Mutating a minibinder against a ribonuclease P protein

The target is the ribonuclease P protein component from Brevibacterium.

Target sequence: MLPARNRIRRPEDFKRIFRSGRKAGSQTLVVHADLDTAHAPRVGFIVSKAVGNAVTRNLVKRRLRAISAELIDQLRGDYVIRAHPKAAHSDYAELKDSVQTALQRIHADQRL

Starting binder sequence: NPIEELTIEELEAILDILIDAMFAIEDRAERGEFESAAARAAGARLHDDIAELFERLLDELFRQREERRRRRRRRQ

Computed backbone of the complex, before any changes:
């Protein structure tokens, strides 16, 4: 379970992260990042309406929170994970792979 | 396409408004402040509609940012 101190809950933080412009993803999900913040890593979540009904969207969000908690030691900044429709048809391992791949791309991109 | 006529700055400003609106609806629902089950359901539907528009505008913002980045690389 992702602790509250590692969750992005303020709209202002979402706005800042989207403005930073750094992102990577796939048809399953997109990860946005604002790297090298001075505080402990944080993750926020947006699950697209096209993913499914409320039950499905809550399940996807819970899975992404769990994946984020497993990966917390790899994070260095603030992240927002946006889930797309394919996330509803992915199992936990596939979702985790998608997040890890996006993180690898984000962390490898050294452009400003 | 009317969305393409907006500048990056205009897209950012509108996205900020949409983010604020989505959070306001979520906060009201979490606090149990809708006056009825029907009002709560309407709020949820409104949230879904706002989120859909948000996704469209965010995609366009990143399209324009990539275009601007491509132009700057060509000029270097």
């Amino acid at each position: 379970m992702l602790p509250a101190r590692n969750r992005i809950r303020r709209p202002e933080d979402f706005k800042r992260i989207f403005r930073s412009g750094r992102k990577a993803g796939s048809q399953t999900l997109v990860v946005h990042a604002d790297l090298d913040t001075a505080h402990a890593p944080r993750v926020g979540f947006i699950v697209s309406k096209a993913v499914g009904n409320a039950v499905t969207r809550n399940l996807v969000k819970r899975r992404l929170r769990a994946i984020s908690a497993e990966l917390i030691d790899q994070l260095r900044g603030d992240y927002v994970i946006r889930a797309h429709p394919k996330a509803a048809h992915s199992d936990y391992a596939e979702l985790k792979d998608s997040v890890q791949t996006a993180l690898q791309r984000i962390h490898a991109d050294q452009r400003l | 396409n009317p969305i393409e006529e907006l500048t990056i700055e205009e897209l950012e400003a509108i996205l900020d408004i949409l983010i604020d609106a989505m959070f306001a609806i979520e906060d009201r629902a979490e606090r149990g402040e809708f006056e009825s089950a029907a009002a709560r359901a309407a709020g949820a539907r409104l949230h879904d509609d706002i989120a859909e528009l948000f996704e469209r505008l965010l995609d366009e913002l990143f399209r324009q940012r990539e275009e601007r980045r491509r132009r700057r690389r060509r000029r270097q």

Every structure and effect described here comes from a computer prediction of the interface, not from measurement.

1. Q: The binder's F54, in helix 2, rests against the target's F18 and I46. What does F54->Y do? A: The mutant ranks far worse than the starting design and cannot be placed reliably on the target. Tyrosine adds only a hydroxyl, so the likely cost is burying a polar group against two hydrophobic side chains. F54 stays.

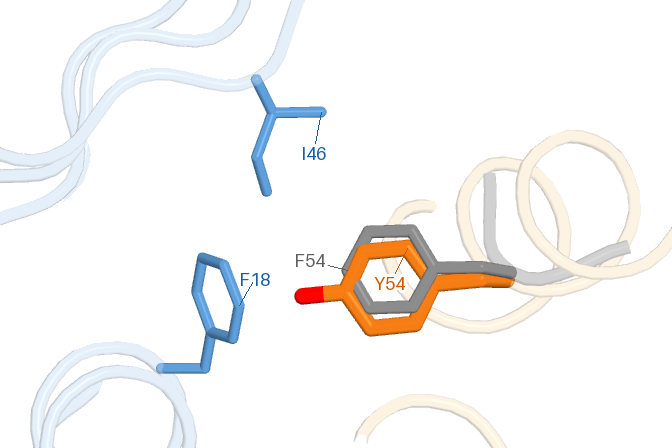
F54->Y beside the target's F18 and I46, with the old side chain in gray, the new one in orange and target residues in blue. These views use one predicted model apiece and draw its polar contacts as dashes; only those that persist from model to model count as bonds in the text.

2. Q: Next door, the binder's E55 forms a salt bridge with the target's R82. How does E55->T fare? A: Predicted binding is weaker, and the mutation is dropped. T55 only grazes the target's S48 and R82. Threonine is uncharged and probably too short to make a good polar contact with the arginine.

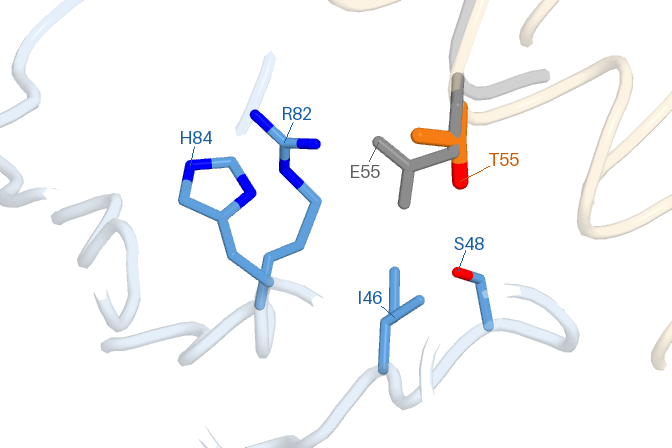
E55->T with the target's I46, S48, R82 and H84.

3. Q: D48, also in binder helix 2, lies against the target's K49. Does D48->E make a difference? A: The ranking is about the same, so D48 remains. E48 still leans on K49, which suggests that this spot has room for an extra methylene when the negative charge is preserved.

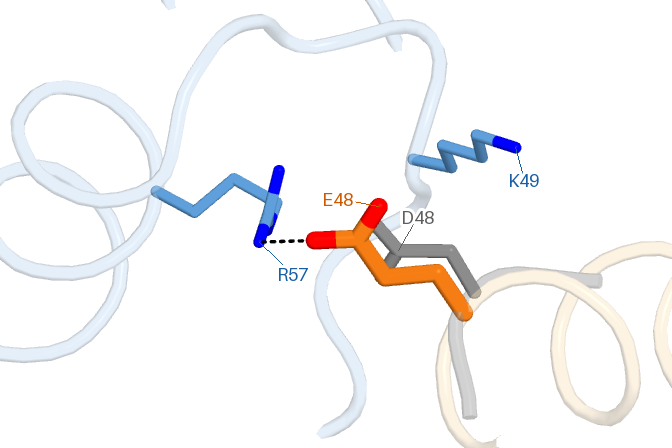
D48->E with the target's K49 and R57.

4. Q: E30, in binder helix 1, has no lasting contact with the target. What happens with E30->Y? A: The predicted effect is negative, and E30 is kept. The tyrosine finds no steady partner either, and the binder's F54 loses its contact with the target's I46. How a change at position 30 would cause that loss is unclear.

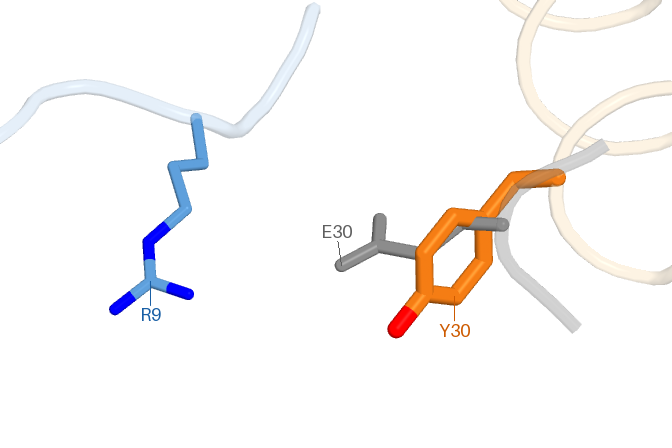
E30->Y with the target's R9.

5. Q: In helix 2, the binder's R65 hydrogen bonds to the backbone of the target's F18 and R19 and lies along R19. What comes of R65->M? A: This mutant is predicted to bind far worse, with no dependable position on the target, and is discarded. Methionine is long and flexible like arginine, but its side chain cannot donate hydrogen bonds. The link to the target's backbone is probably what it misses.

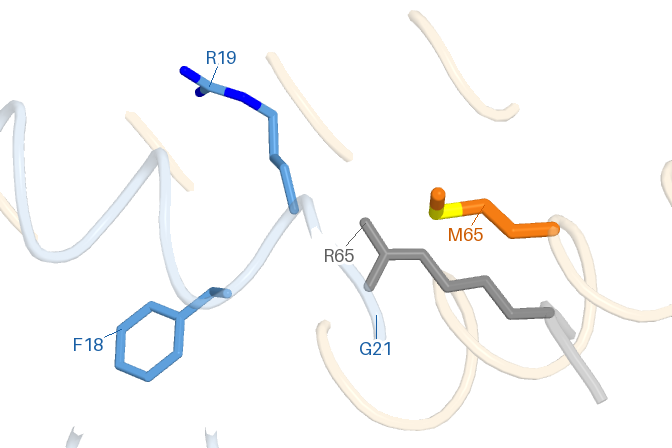
R65->M with the target's F18, R19 and G21.

6. Q: Back at the binder's F54, which contacts the target's F18 and I46, what is the effect of F54->W? A: It ranks worse than the best design so far, still the starting one. W54 keeps both contacts and also reaches the target's R82. Touching more residues need not mean a better fit, and the larger ring may crowd this patch.

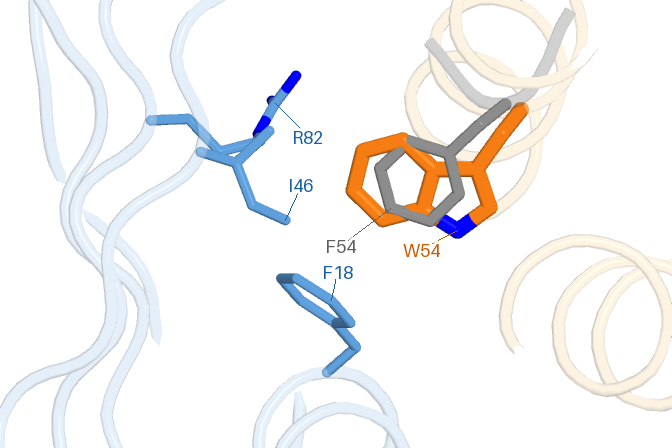
F54->W with the target's F18, I46 and R82.

7. Q: What if E55->L replaces the binder glutamate that pairs with the target's R82? A: Predicted binding is far weaker, so E55 stays. No trustworthy complex emerges to inspect. Leucine offers neither a charge nor a side-chain hydrogen bond, and together with the milder loss from threonine, this suggests that R82 needs a polar partner that can reach it.

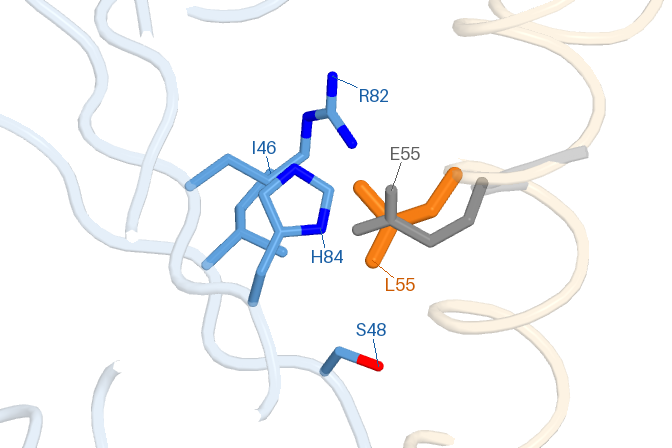
E55->L with the target's I46, S48, R82 and H84.

8. Q: D48->R reverses the charge of the binder residue that touches the target's K49. How does it rank? A: Far worse, and it is not kept. The binder's placement becomes uncertain. Since glutamate is tolerated here, the likely cause is repulsion between the new arginine and the target's K49 and nearby R57, though added bulk may contribute.

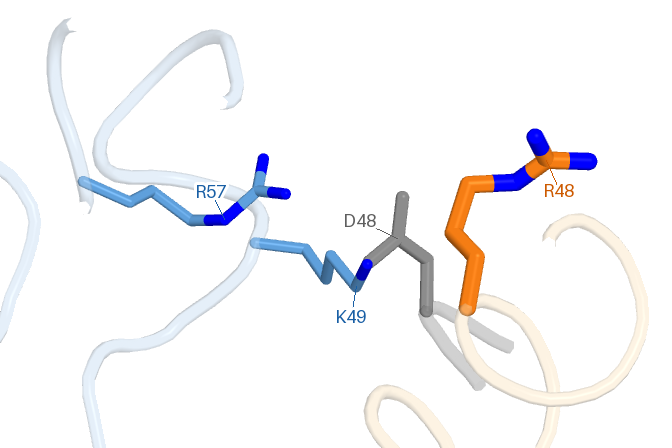
D48->R with the target's K49 and R57.

9. Q: The binder's E30 has no steady partner on the target. What does trimming it with E30->A do? A: The mutant is predicted to bind worse and is set aside. A30 makes no steady contact either, so contacts do not explain the result. Both alanine and tyrosine remove a negative charge, which may weaken a longer-range attraction to the target's R9.

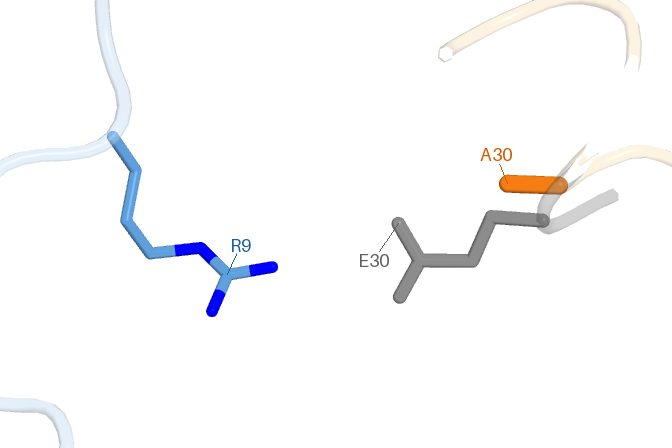
E30->A with the target's R9.

10. Q: A51, in binder helix 2, makes no consistent contact with the target. What follows from A51->T? A: Predicted binding is stronger, and this mutant becomes the best design so far. T51 just brushes the target's I46. The slightly larger side chain may begin to fill a gap between the proteins, although so light a touch is only a partial explanation.

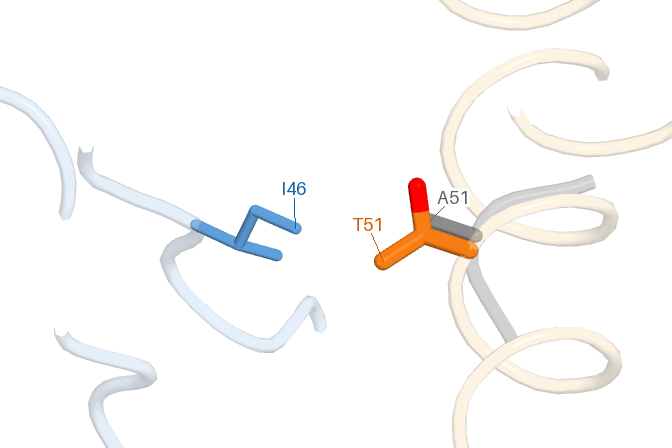
A51->T with the target's I46.

11. Q: In the design carrying T51, F23 of binder helix 1 spreads across the target's R9, R10, P11 and F14. How does F23->T compare? A: It ranks far worse, so the best design so far is unchanged. T23 reaches P11 and F14 but neither arginine. Elsewhere, the binder's R69 parts from the target's R111, losing both a contact and a close approach of like charges. In this setting, the smaller side chain probably gives up packing that nothing else replaces.

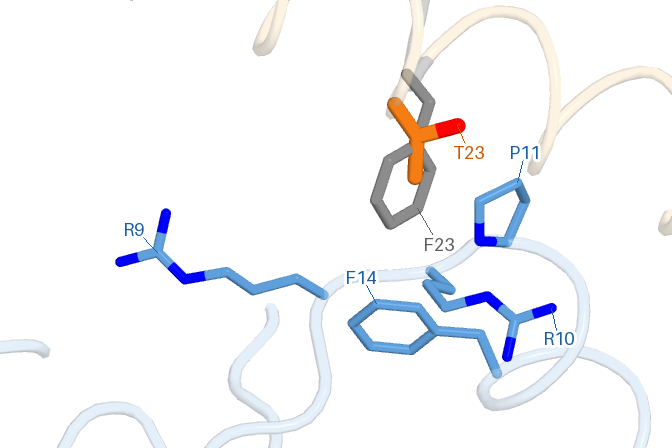
F23->T with the target's R9, R10, P11 and F14.

12. Q: The binder's E12 and D16 both form salt bridges with the target's R19, and D16 also touches the target's K15. The binder's F54 meets the target's F18 and I46, while its L58 meets the target's F18, H32 and R82. What do E12->Q, D16->V, F54->L and L58->V do together? A: The predicted effect is negative, and none is carried forward. Both salt bridges vanish: Q12 has no steady contact and V16 keeps only K15. L54 merely skims F18 and I46, and V58 retains F18 and R82 but loses H32. The binder's T51 gains a contact with the target's S48, while its D48 and R65 stop packing against the target's K49 and R19, respectively. Lost charge pairs and thinner packing are both plausible causes, but no single mutation can be blamed.

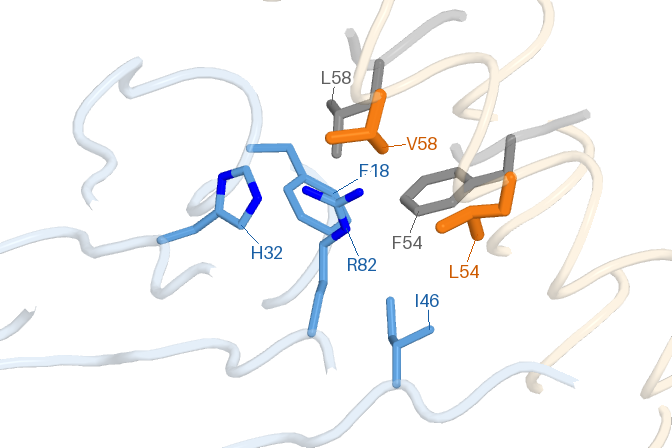
L58->V and F54->L with the target's F18, H32, I46 and R82.

13. Q: The binder's E12 pairs with the target's R19, and its F54 and L58 together cover the target's F18, H32, I46 and R82. Its E55 now only lightly touches the target's I46, S48 and R82. What is the result of combining E12->Y, F54->K, E55->W and L58->I? A: The mutant is predicted to bind far worse and is dropped. It has no reliable bound arrangement, so new contacts cannot be read. A charged lysine on the hydrophobic patch and a bulky tryptophan beside R82 are reasonable suspects, though neither is tested alone.

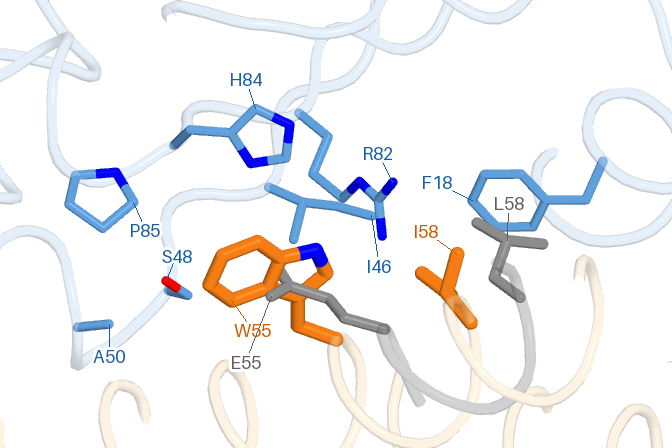
E55->W and L58->I with target residues including F18, I46, S48 and R82.

14. Q: E52, in binder helix 2, makes a salt bridge with the target's K49. What happens with E52->L? A: The mutant ranks better, and L52 joins T51 in the best design so far. Leucine rests against K49, whose side chain has a long hydrocarbon stretch below its charged tip. The binder's T51 now packs against the target's S48, and its E55 against the target's I46, while its R65 loses the hydrogen bond to the target's R19 backbone. Closer packing along this part of helix 2 may outweigh the lost polar contacts.

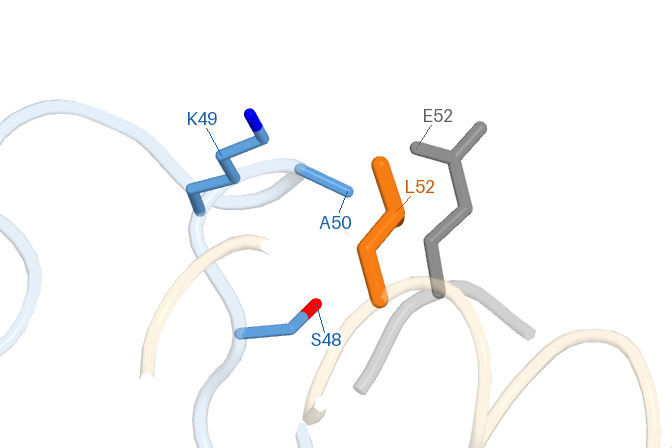
E52->L with the target's S48, K49 and A50.

15. Q: The binder's L15, in helix 1, has no regular contact with the target. Does L15->I matter? A: Predicted binding is essentially unchanged, and L15 stays. I15 makes no steady contact either, and the binder's E55 no longer packs against the target's I46. A swap between similar hydrophobic residues away from the interface seems to be tolerated.

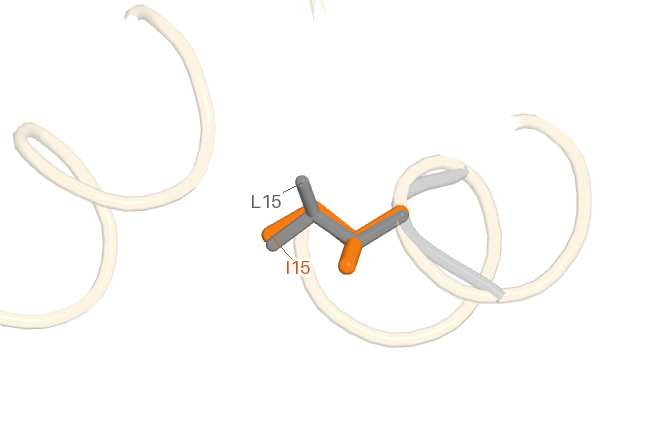
L15->I, with no target residue close enough to be drawn.

16. Q: In helix 1, the binder's E12 touches the target's R19, its I19 nestles among the target's P11, F14, K15 and F18, and its F23 covers the target's R9, R10, P11 and F14. In helix 2, its F54 contacts the target's F18 and I46. How do E12->M, I19->R, F23->L and F54->Y fare as a set? A: The predicted effect is strongly negative, and all four are discarded. The binder cannot be positioned with confidence. F54->Y is very costly alone in the starting design and may be enough to explain this. An arginine at position 19 could add to the cost by putting positive charge in a hydrophobic site next to K15.

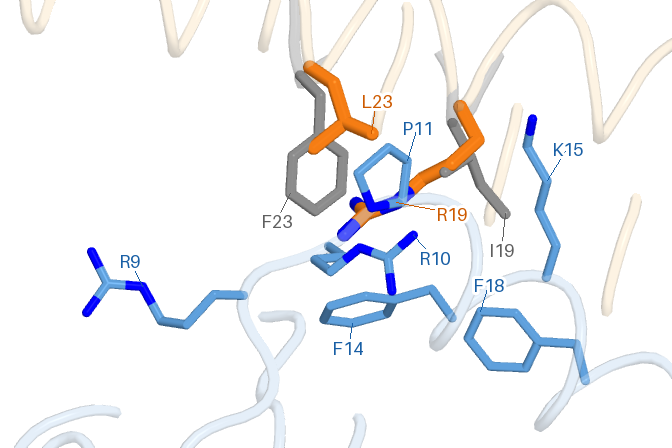
I19->R and F23->L, laid onto the earlier design's pose, with the target's R9, R10, P11, F14, K15 and F18.

17. Q: E35 sits in a binder loop and has no steady contact with the target. What does E35->P change? A: The mutant ranks about level with the best design so far, which keeps E35. P35 also stays out of the interface. Proline restricts the backbone, but this loop appears to accommodate it.

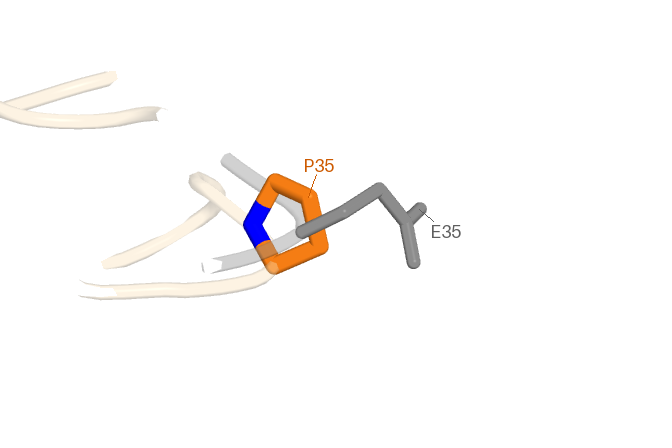
E35->P, with no target residue near enough to be shown.

18. Q: The binder's F23 lies on the target's R9, R10, P11 and F14, its L52 on the target's K49, and its F54 on the target's F18 and I46. Its E55 engages three target residues, packing against I46, hydrogen bonding to S48 and forming a salt bridge with R82. What comes of F23->T, L52->E, F54->M and E55->N together? A: This mutant is predicted to bind better, and all four mutations are kept. T23 touches only P11 and F14, but the binder's M22 now also packs against F14. The restored E52 both lies against K49 and forms a salt bridge with it. M54 just grazes I46, while the binder's T51 shifts its packing from S48 to I46. N55 hydrogen bonds to S48 and R82. F23->T ranks far worse alone in mutant 11, so its effect seems to depend on its surroundings. Perhaps M22 and T51 take over some packing from the two lost rings, but the gain cannot be assigned to any one mutation.

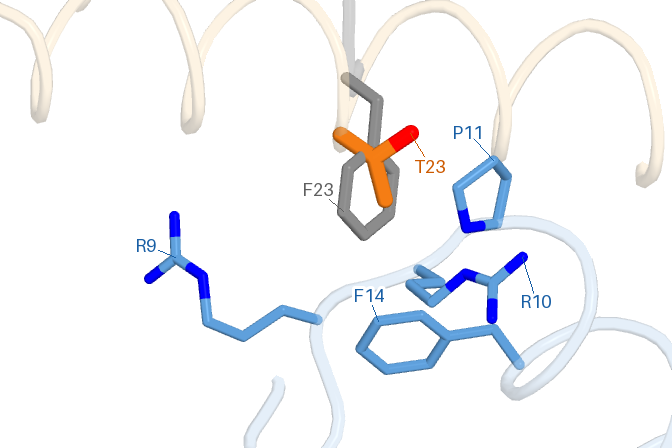
F23->T with the target's R9, R10, P11 and F14.

Mutant 18 is the best design overall. It ranks far better than the start, and its interface is predicted with confidence. It carries F23->T, A51->T, F54->M and E55->N, with position 52 back at its original glutamate.

Final binder sequence: NPIEELTIEELEAILDILIDAMTAIEDRAERGEFESAAARAAGARLHDDITELMNRLLDELFRQREERRRRRRRRQ

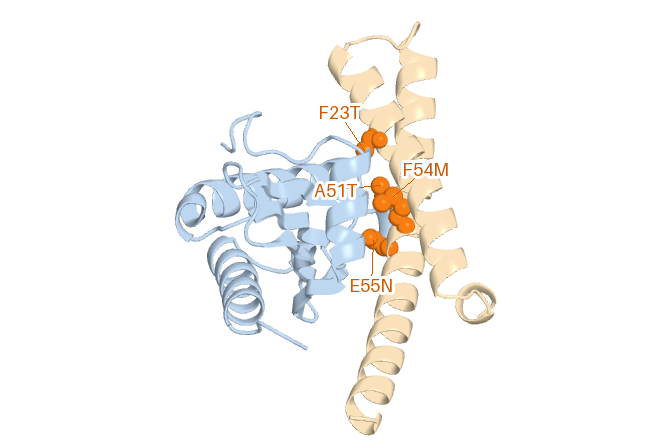
The whole final complex, with the target in pale blue, the binder in pale orange and side chains that differ from the start as orange spheres.

So what does this target want from a binder? The predictions favor acidic side chains facing its many positive charges. In the final design, the binder's D16 pairs with the target's R19, D20 with K15, D27 and E30 with R9, D48 with R57, D49 and E52 with K49, and D59 with R82. Single mutations support keeping an acid at binder positions 30 and 48. Position 52 is more flexible, as leucine and glutamate each appear in a mutant that ranks better.

Among those charges, the predictions favor hydrophobic packing and well-placed hydrogen bonds. The binder's I19, M22 and T23 cover the patch around the target's P11 and F14. Its T51 meets the target's I46, its L58 the target's F18 and R82, and its F62 the target's G21, K23 and H32. Binder position 55 does best with a polar side chain that reaches the target's S48 and R82, such as glutamate or, in the final combination, asparagine. At position 65, arginine supplies a hydrogen bond to the backbone of the target's F18.

The binder changes that the predictions disfavor are arginine at 48, tyrosine or tryptophan at 54, leucine or threonine at 55, methionine at 65, and alanine or tyrosine at 30. Shrinking F23 to threonine is also costly on its own, and ranks well only in company with other mutations.